# Minibinder designs against a Chryseobacterium LytTR domain protein

The target was a LytTR family DNA-binding domain-containing protein from an unclassified Chryseobacterium.

Target sequence: MSRYIYLKNIHENIARDIVPQLIGNIENSKEKILTITSNNIELAIAEEDFLCAQSMENYCTLYFIENNTIKKLLLRISISNLLSQVETDSIKKCHRSFIVNLKKVKNLKGNAQGYKLILPEIDFEIPVSRSFISDIIPQLQQSKS

Starting binder sequence: QPPYERFRRRMRRLLAMLARLYDRAEGRGDEERRERIVDMFSRAARYFREREEDFEEALARSQ

Predicted complex (target, then binder):
């Protein structure tokens, strides 16, 4: 089950009435929790619920699981800043424009010239740039053996 | 290439417009519209990135 909290707009605490309950639930869980902060949004999700992120211009689209459904948020944040907040042993940058949770990858397609990652929850293929192959592909092949 | 630069400018304008519409929908609490807009943004961004990679590959072959 996905757990999250968010604060939409610093001057408007839209989630303030539910934040204490959500924080209590997170603290009683032994799951690793990611805290993602951008200009006016604060979000907390379990690491296992992070799917991927795609950057374009000064934005990232964040894909994650919330209540067993796929949620998408548009964040005003750089991919470098987002990565610094979500990077774990399993969550890594795989392309100049993509961050992916390697534990969520179902299939790997391609070869040494370029790989694509398939996540069952995502309706597009996630590219792995050649420069990221040595960081990404061995981990996926090792975990499947 | 001049055609690619025209394309790039148009795509950047589209993405900026979608981001403004996202903010407006979010501010109104219109969750259904907000979700449609982020989906449009994400799909447009992937299309744009793929065309950018195509252009970069073509440029590399011409050198």
């Amino acid at each position: 089950m996905s757990r999250y909290i968010y604060l939409k707009n610093i001057h408007e605490n839209i989630a303030r009435d539910i934040v204490p309950q959500l924080i209590g639930n997170i603290e009683n869980s032994k799951e690793k929790i990611l805290t993602i902060t951008s200009n006016n949004i604060e979000l907390a999700i379990a690491e296992e619920d992070f799917l991927c992120a795609q950057s374009m211009e000064n934005y990232c689209t964040l894909y994650f699981i919330e209540n067993n459904t796929i949620k998408k948020l548009l964040l005003r944040i750089s991919i470098s800043n987002l990565l610094s907040q979500v990077e774990t042993d399993s969550i890594k940058k795989c392309h100049r424009s993509f961050i992916v949770n390697l534990k969520k990858v179902k299939n790997l397609k391609g070869n040494a010239q370029g790989y694509k990652l398939i996540l069952p929850e995502i309706d597009f293929e996630i590219p792995v740039s050649r420069s990221f192959i040595s960081d990404i592909i061995p981990q996926l092949q090792q975990s499947k053996s | 290439q001049p055609p690619y630069e025209r394309f790039r400018r148009r795509m950047r304008r589209l993405l900026a417009m979608l981001a403004r519409l996202y903010d407006r929908a979010e501010g109104r609490g219109d969750e259904e519209r907000r979700e449609r807009i982020v989906d449009m943004f994400s799909r447009a961004a992937r299309y744009f990135r793929e065309r950018e990679e195509d252009f970069e590959e073509a440029l590399a072959r011409s050198q």

All structures and effects on binding were predicted by computer, and none was measured.

1. Glu26Gln/Phe48Leu/Arg49Glu gave a large predicted gain over the starting binder and was carried forward. On helix 2 of the binder, Arg49 had lain against target Met56, close to the like charge of target Arg96. Glu49 formed a salt bridge with Arg96, packed against target His95 and kept the hydrogen bond to target Ser97. Leu48 still met Met56, and Gln26 still only grazed target Ile41. Turning repulsion into attraction was the likeliest explanation, although that edit was not tested alone.

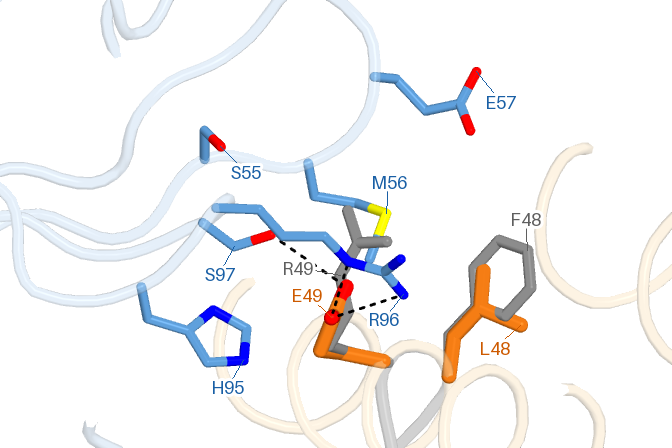
Arg49Glu and Phe48Leu near target Met56, His95, Arg96 and Ser97, with old side chains gray, new ones orange and target residues blue. Only one of the repeated predictions is pictured each time, with dashes for its possible hydrogen bonds; the text follows the consensus of the predictions, so the two can differ.

2. Arg34Met/Arg46Asn/Glu49Arg brought a large predicted loss against the best design so far. The binder shifted, and Arg49 sat against target Phe98 near another positive residue, target Lys116, with no salt bridge to Arg96. Met34 gave up a hydrogen bond to the backbone of target Lys72, while Asn46 bonded to target Gln54 instead of Tyr63. The result was consistent with a positive charge being unwelcome at position 49.

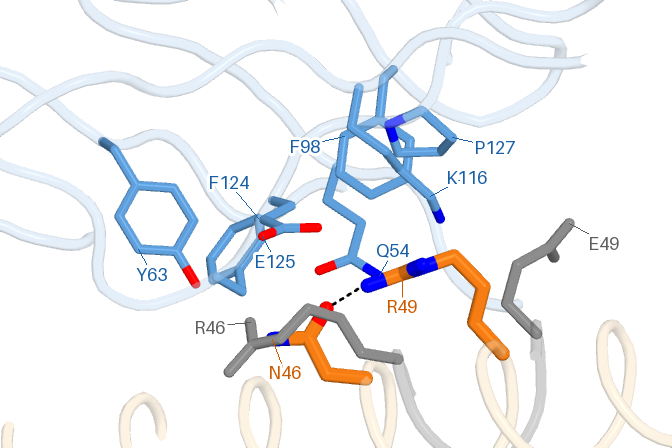
Glu49Arg and Arg46Asn with target Gln54, Tyr63, Phe98, Lys116 and Phe124.

3. With Ala19Tyr/Asp23Tyr/Arg34Glu, the predicted loss was large. On helix 1, Ala19 had rested against target Tyr59. The bigger Tyr19 also reached target Leu74 and Arg76, and Tyr23 found target Ile10 and His11. Glu34 lost the bond to the target's Lys72 backbone, and binder Glu52 came near the like charge of target Glu57. The added aromatic packing apparently did not offset these polar changes.

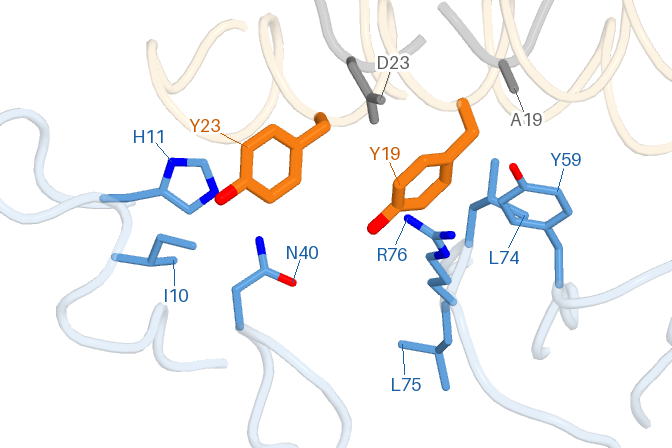
Ala19Tyr and Asp23Tyr with target Ile10, His11, Tyr59, Leu74 and Arg76.

4. Arg43Phe/Ala45Asp/Glu53Ser led to a large predicted loss. The binder could not be placed reliably, so its new contacts were unknown. Previously, Arg43 had paired with target Asp123, Ala45 had sat against target Met56, and Glu53 had hydrogen-bonded to target His95. Burying a carboxylate beside a methionine is generally costly, which made Asp45 one plausible cause.

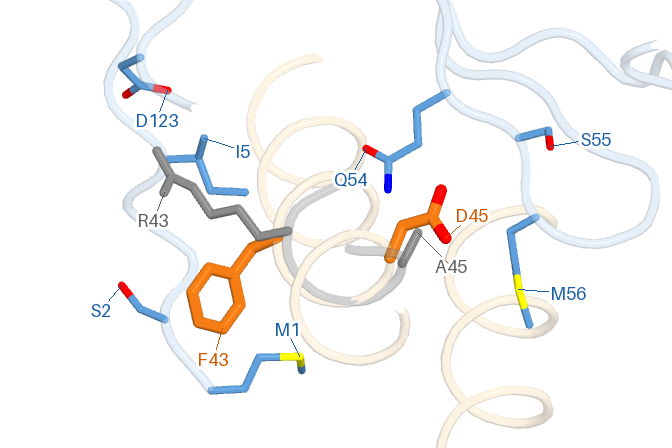
Arg43Phe and Ala45Asp with target Gln54, Met56 and Asp123.

5. Arg12Lys/Asp23Glu/Phe41Met produced a large predicted loss. Lys12 preserved the salt bridge to target Glu57, and Glu23 added one to target Arg76. In the middle of helix 2, Phe41 had contacted target Tyr59 and Leu74, whereas Met41 touched Met56 and Leu74, and binder Leu48 came away from Met56. A flexible chain may have filled this hydrophobic site less well than a ring.

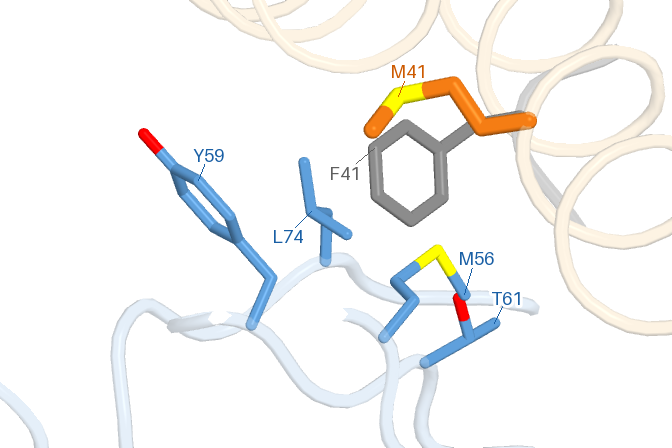
Phe41Met with target Met56, Tyr59, Thr61 and Leu74.

6. For Arg12Asn/Arg46Gln/Glu49His, the result was a predicted loss. Asn12 held target Glu57 by a hydrogen bond in place of a salt bridge, and Gln46 kept only the contact with target Phe124. His49 lay against target Phe98, leaving His95, Arg96 and Ser97. Removing charge pairs from both helices probably cost more than a new one, between binder Glu53 and target Lys116, returned.

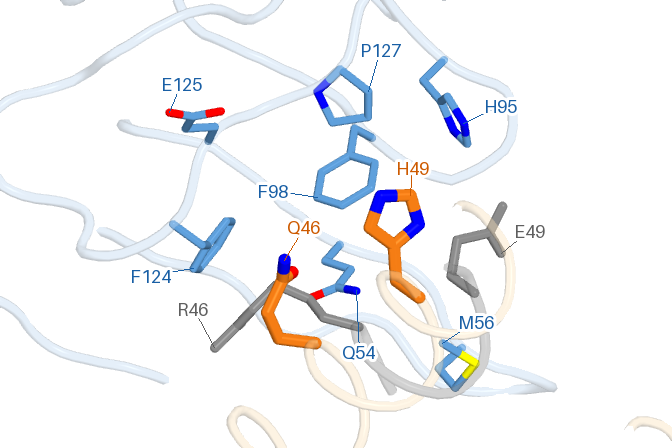
Arg46Gln and Glu49His with target Gln54, His95, Phe98 and Phe124.

7. Asp23Glu/Arg34Met/Arg46Asn left predicted binding about unchanged and was not kept. Asp23 had lacked a stable partner, but the longer Glu23 reached target Tyr59 and Arg76. Met34 again lost the bond to target Lys72, and Asn46 contacted target Gln54 and Phe124. Since design 2 shared those last two edits, the gap between the designs pointed to harm from Arg49, help from Glu23, or both.

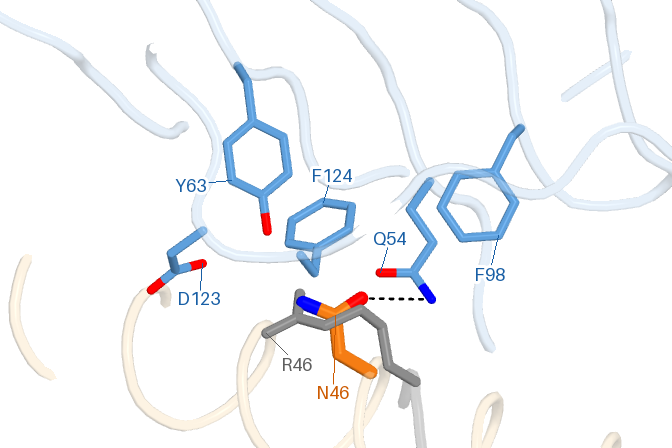
Arg46Asn with target Gln54, Tyr63 and Phe124.

8. Glu31Ser/Ser42Asp/Arg46Met came out as a large predicted loss, and no dependable binding arrangement emerged. Glu31 had only brushed target Lys71, but Ser42 had fitted against target Thr61, and both Ser42 and Arg46 had hydrogen-bonded to target Tyr63. A charged aspartate may have been hard to accommodate in the serine's place, though no new contacts were available to confirm this.

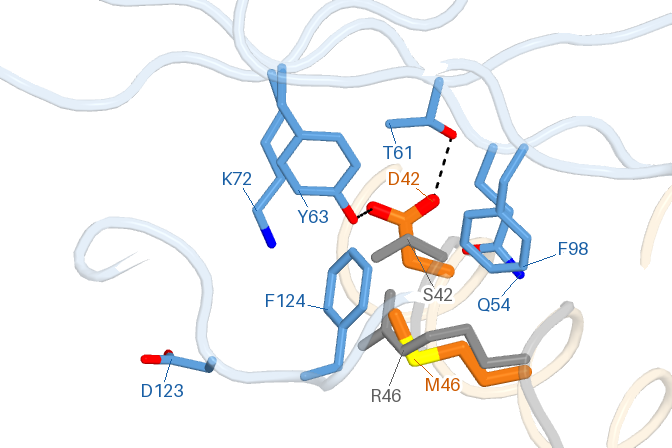
Arg46Met and Ser42Asp with target Gln54, Thr61, Tyr63 and Phe124.

9. Val38Leu/Phe41Tyr/Glu56Val resulted in a large predicted loss. Leu38 added target Leu73 to its neighbours Lys72 and Leu74, while Tyr41 kept target Leu74 but left Tyr59. Val56 could not maintain the salt bridge to target Arg96, and binder Arg34 lost its bond to the Lys72 backbone. The missing charge pair, or extra bulk against the target's strand, could have been responsible.

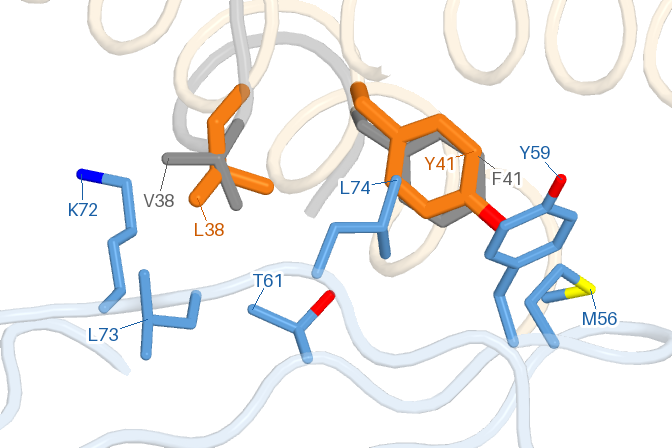
Val38Leu and Phe41Tyr with target Tyr59, Lys72, Leu73 and Leu74.

10. Asp23Glu/Phe41Tyr/Arg46Leu yielded a predicted gain and became the best design so far. Glu23 packed against target Tyr59 and hydrogen-bonded to it. Tyr41 stayed on target Leu74 and bonded to the backbone of target Met56, which it had not done in design 9. Leu46 gave up the arginine's bond to target Tyr63 but added Phe98 to its contacts with Gln54 and Phe124, a largely aromatic patch suited to a nonpolar side chain. Any of the three edits could have contributed.

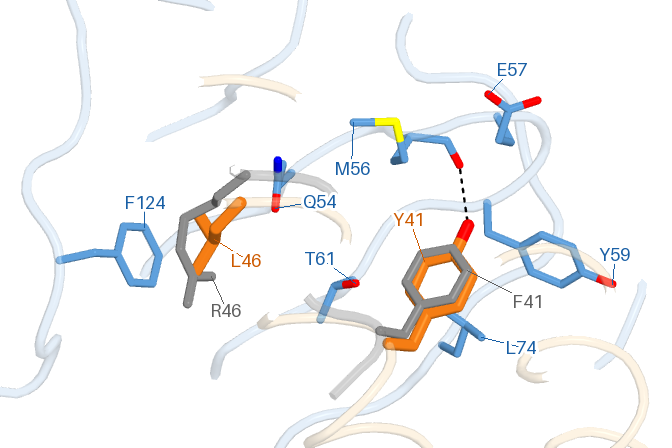
Arg46Leu and Phe41Tyr with target Gln54, Met56, Leu74 and Phe124.

11. Leu15Ala/Tyr22His/Ala45Leu showed a large predicted loss relative to design 10, with the binder's position left uncertain. Leu15 and Ala45 had both touched target Met56, and Tyr22 had lain against target Leu74 while bonding to its backbone. The edits may have opened a gap at position 15, crowded position 45 or put that backbone out of reach.

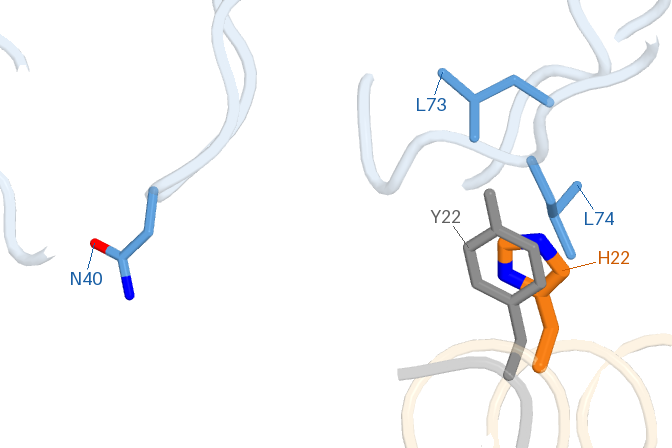
Tyr22His with target Asn40, Leu73 and Leu74.

12. After Tyr22Ile/Glu23Tyr/Val38Ile, there was a large predicted loss. Ile22 still touched target Leu74 but had no hydroxyl to bond to its backbone. Tyr23 traded the hydrogen bond to target Tyr59 for one to the Arg76 backbone, and Ile38 kept target Lys72 and Leu73 but lost Leu74. Although binder Tyr23 and Gln26 now contacted Leu74, they seemed to be poor substitutes for the earlier arrangement.

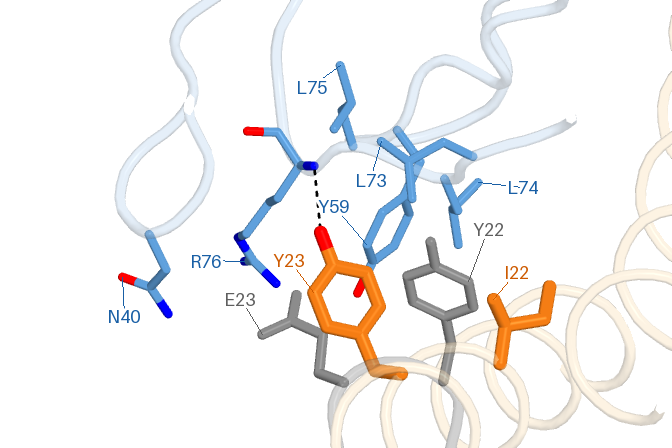
Glu23Tyr and Tyr22Ile with target Tyr59, Leu74 and Arg76.

13. Tyr41Leu/Leu46Ile/Glu52Ser gave a large predicted loss, without a trustworthy model of the complex. Leu41 lacked the ring and hydroxyl that had engaged target Leu74 and Met56. Isoleucine branches closer to the backbone than leucine and may have fitted less well beside target Phe98 and Phe124. Glu52 had made only marginal contact with target Arg96, so its replacement seemed a less likely cause.

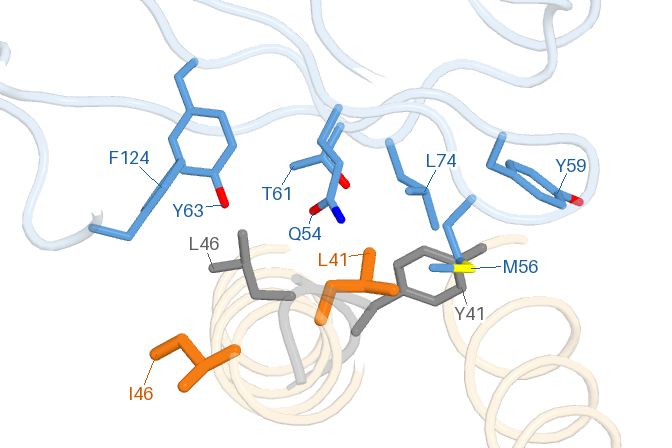
Leu46Ile and Tyr41Leu, overlaid on the earlier design's pose, with target Gln54, Met56, Leu74 and Phe124.

14. Arg12Glu/Tyr22Gln/Glu56Asn registered a predicted loss. Glu12 put a negative charge beside target Glu57, where arginine had formed a salt bridge. Gln22 stayed against target Leu74 without the backbone hydrogen bond, and Asn56 no longer held target Arg96. Each edit removed a polar interaction, so the cost may have been shared.

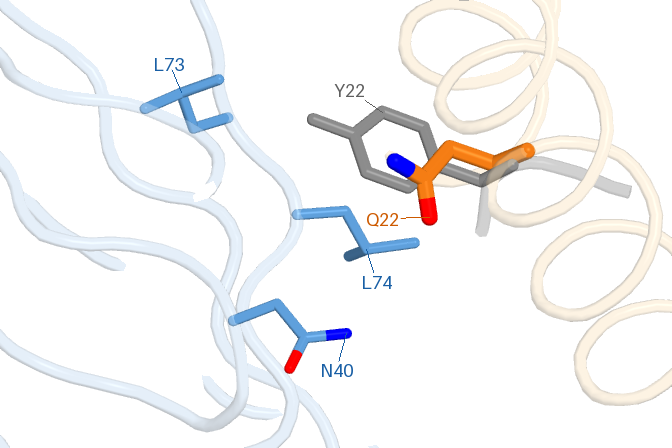
Tyr22Gln with target Asn40, Leu73 and Leu74.

15. With Leu48Ile/Glu49Ala/Glu52Lys came a predicted loss. Ile48 retained target Met56, but Ala49 lost target His95, Arg96 and Ser97. Lys52 brought a positive charge near Arg96, whose salt bridge with binder Glu56 also disappeared. This suggested again that the end of helix 2 benefited from being acidic.

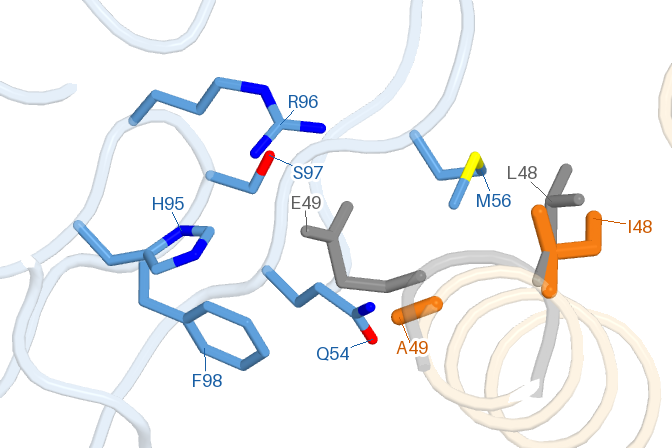
Glu49Ala and Leu48Ile with target Met56, His95, Arg96 and Ser97.

16. Glu23Arg/Tyr41Leu/Ala45Met led to a large predicted loss, and the binder found no well-defined position. The edits replaced the side chains that had hydrogen-bonded to target Tyr59 and the Met56 backbone. They also put a long residue where Ala45 had sat close enough for its backbone to bond to target Gln54, so crowding was a possible factor.

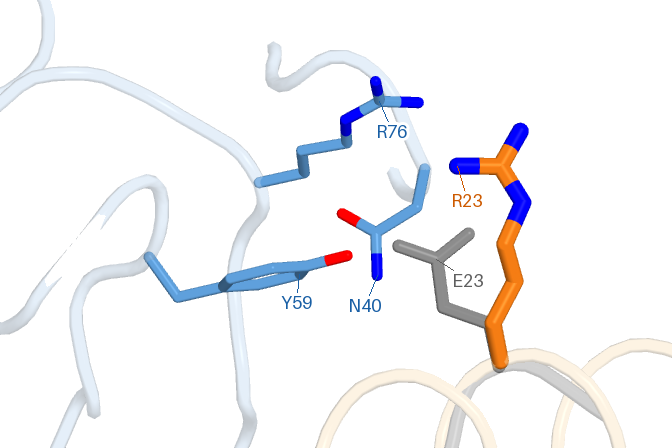
Glu23Arg, overlaid on the earlier design's pose, with target Asn40, Tyr59 and Arg76.

17. For Glu23His/Asp39Gln/Tyr41Lys, the predicted loss was large. The complex was too uncertain for new contacts to be read. Glu23 had engaged target Tyr59, and neutral Gln39 could not reproduce the aspartate's salt bridge to target Lys72. In the earlier arrangement, Lys41 would have placed a charge beside hydrophobic target Met56 and Leu74, probably an unfavorable setting.

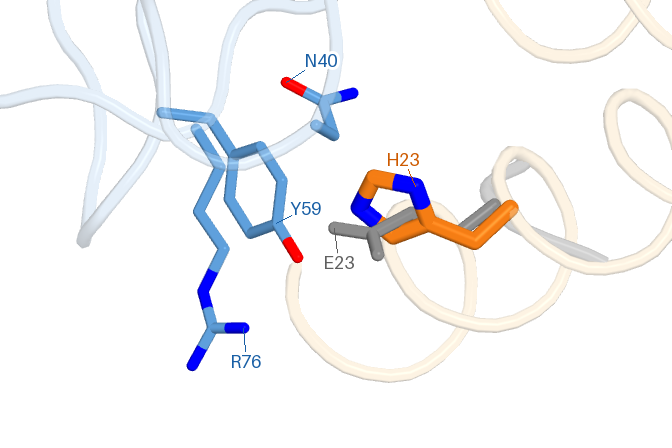
Glu23His, overlaid on the earlier design's pose, with target Asn40, Tyr59 and Arg76.

Design 10 was the best overall. It carried Asp23Glu/Glu26Gln/Phe41Tyr/Arg46Leu/Phe48Leu/Arg49Glu and showed a large predicted gain over the start, with a confidently modelled interface.

Final binder sequence: QPPYERFRRRMRRLLAMLARLYERAQGRGDEERRERIVDMYSRAALYLEEREEDFEEALARSQ

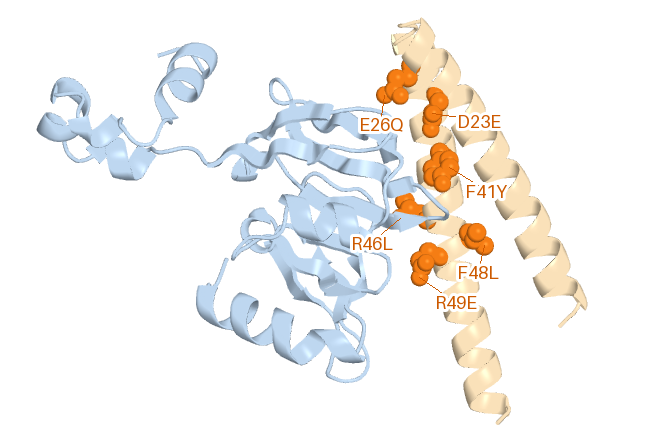
The whole final complex, with the target pale blue, the binder pale orange and side chains that differ from the start as orange spheres.

Because edits always came in groups, preferences at single positions remained inferences. At the centre, the predictions favored covering target Met56, Tyr59 and Leu74 with binder Leu15, Ala19, Tyr22, Val38, an aromatic residue at 41, Ala45 and Leu48. Tyrosines at 22 and 41 could combine this packing with hydrogen bonds to the target's backbone. Leucine at 46 suited target Phe98 and Phe124, although designs with methionine or isoleucine there fared poorly.

Around that centre, the predictions favored complementary polar groups: binder Arg12 facing target Glu57, Glu23 facing Tyr59, Asp39 facing Lys72, and Glu49 and Glu56 facing Arg96. They argued against enlarging binder Ala45, replacing Tyr22, removing the ring at 41, giving up the acid at 49, or placing like charges beside target Glu57 and Arg96.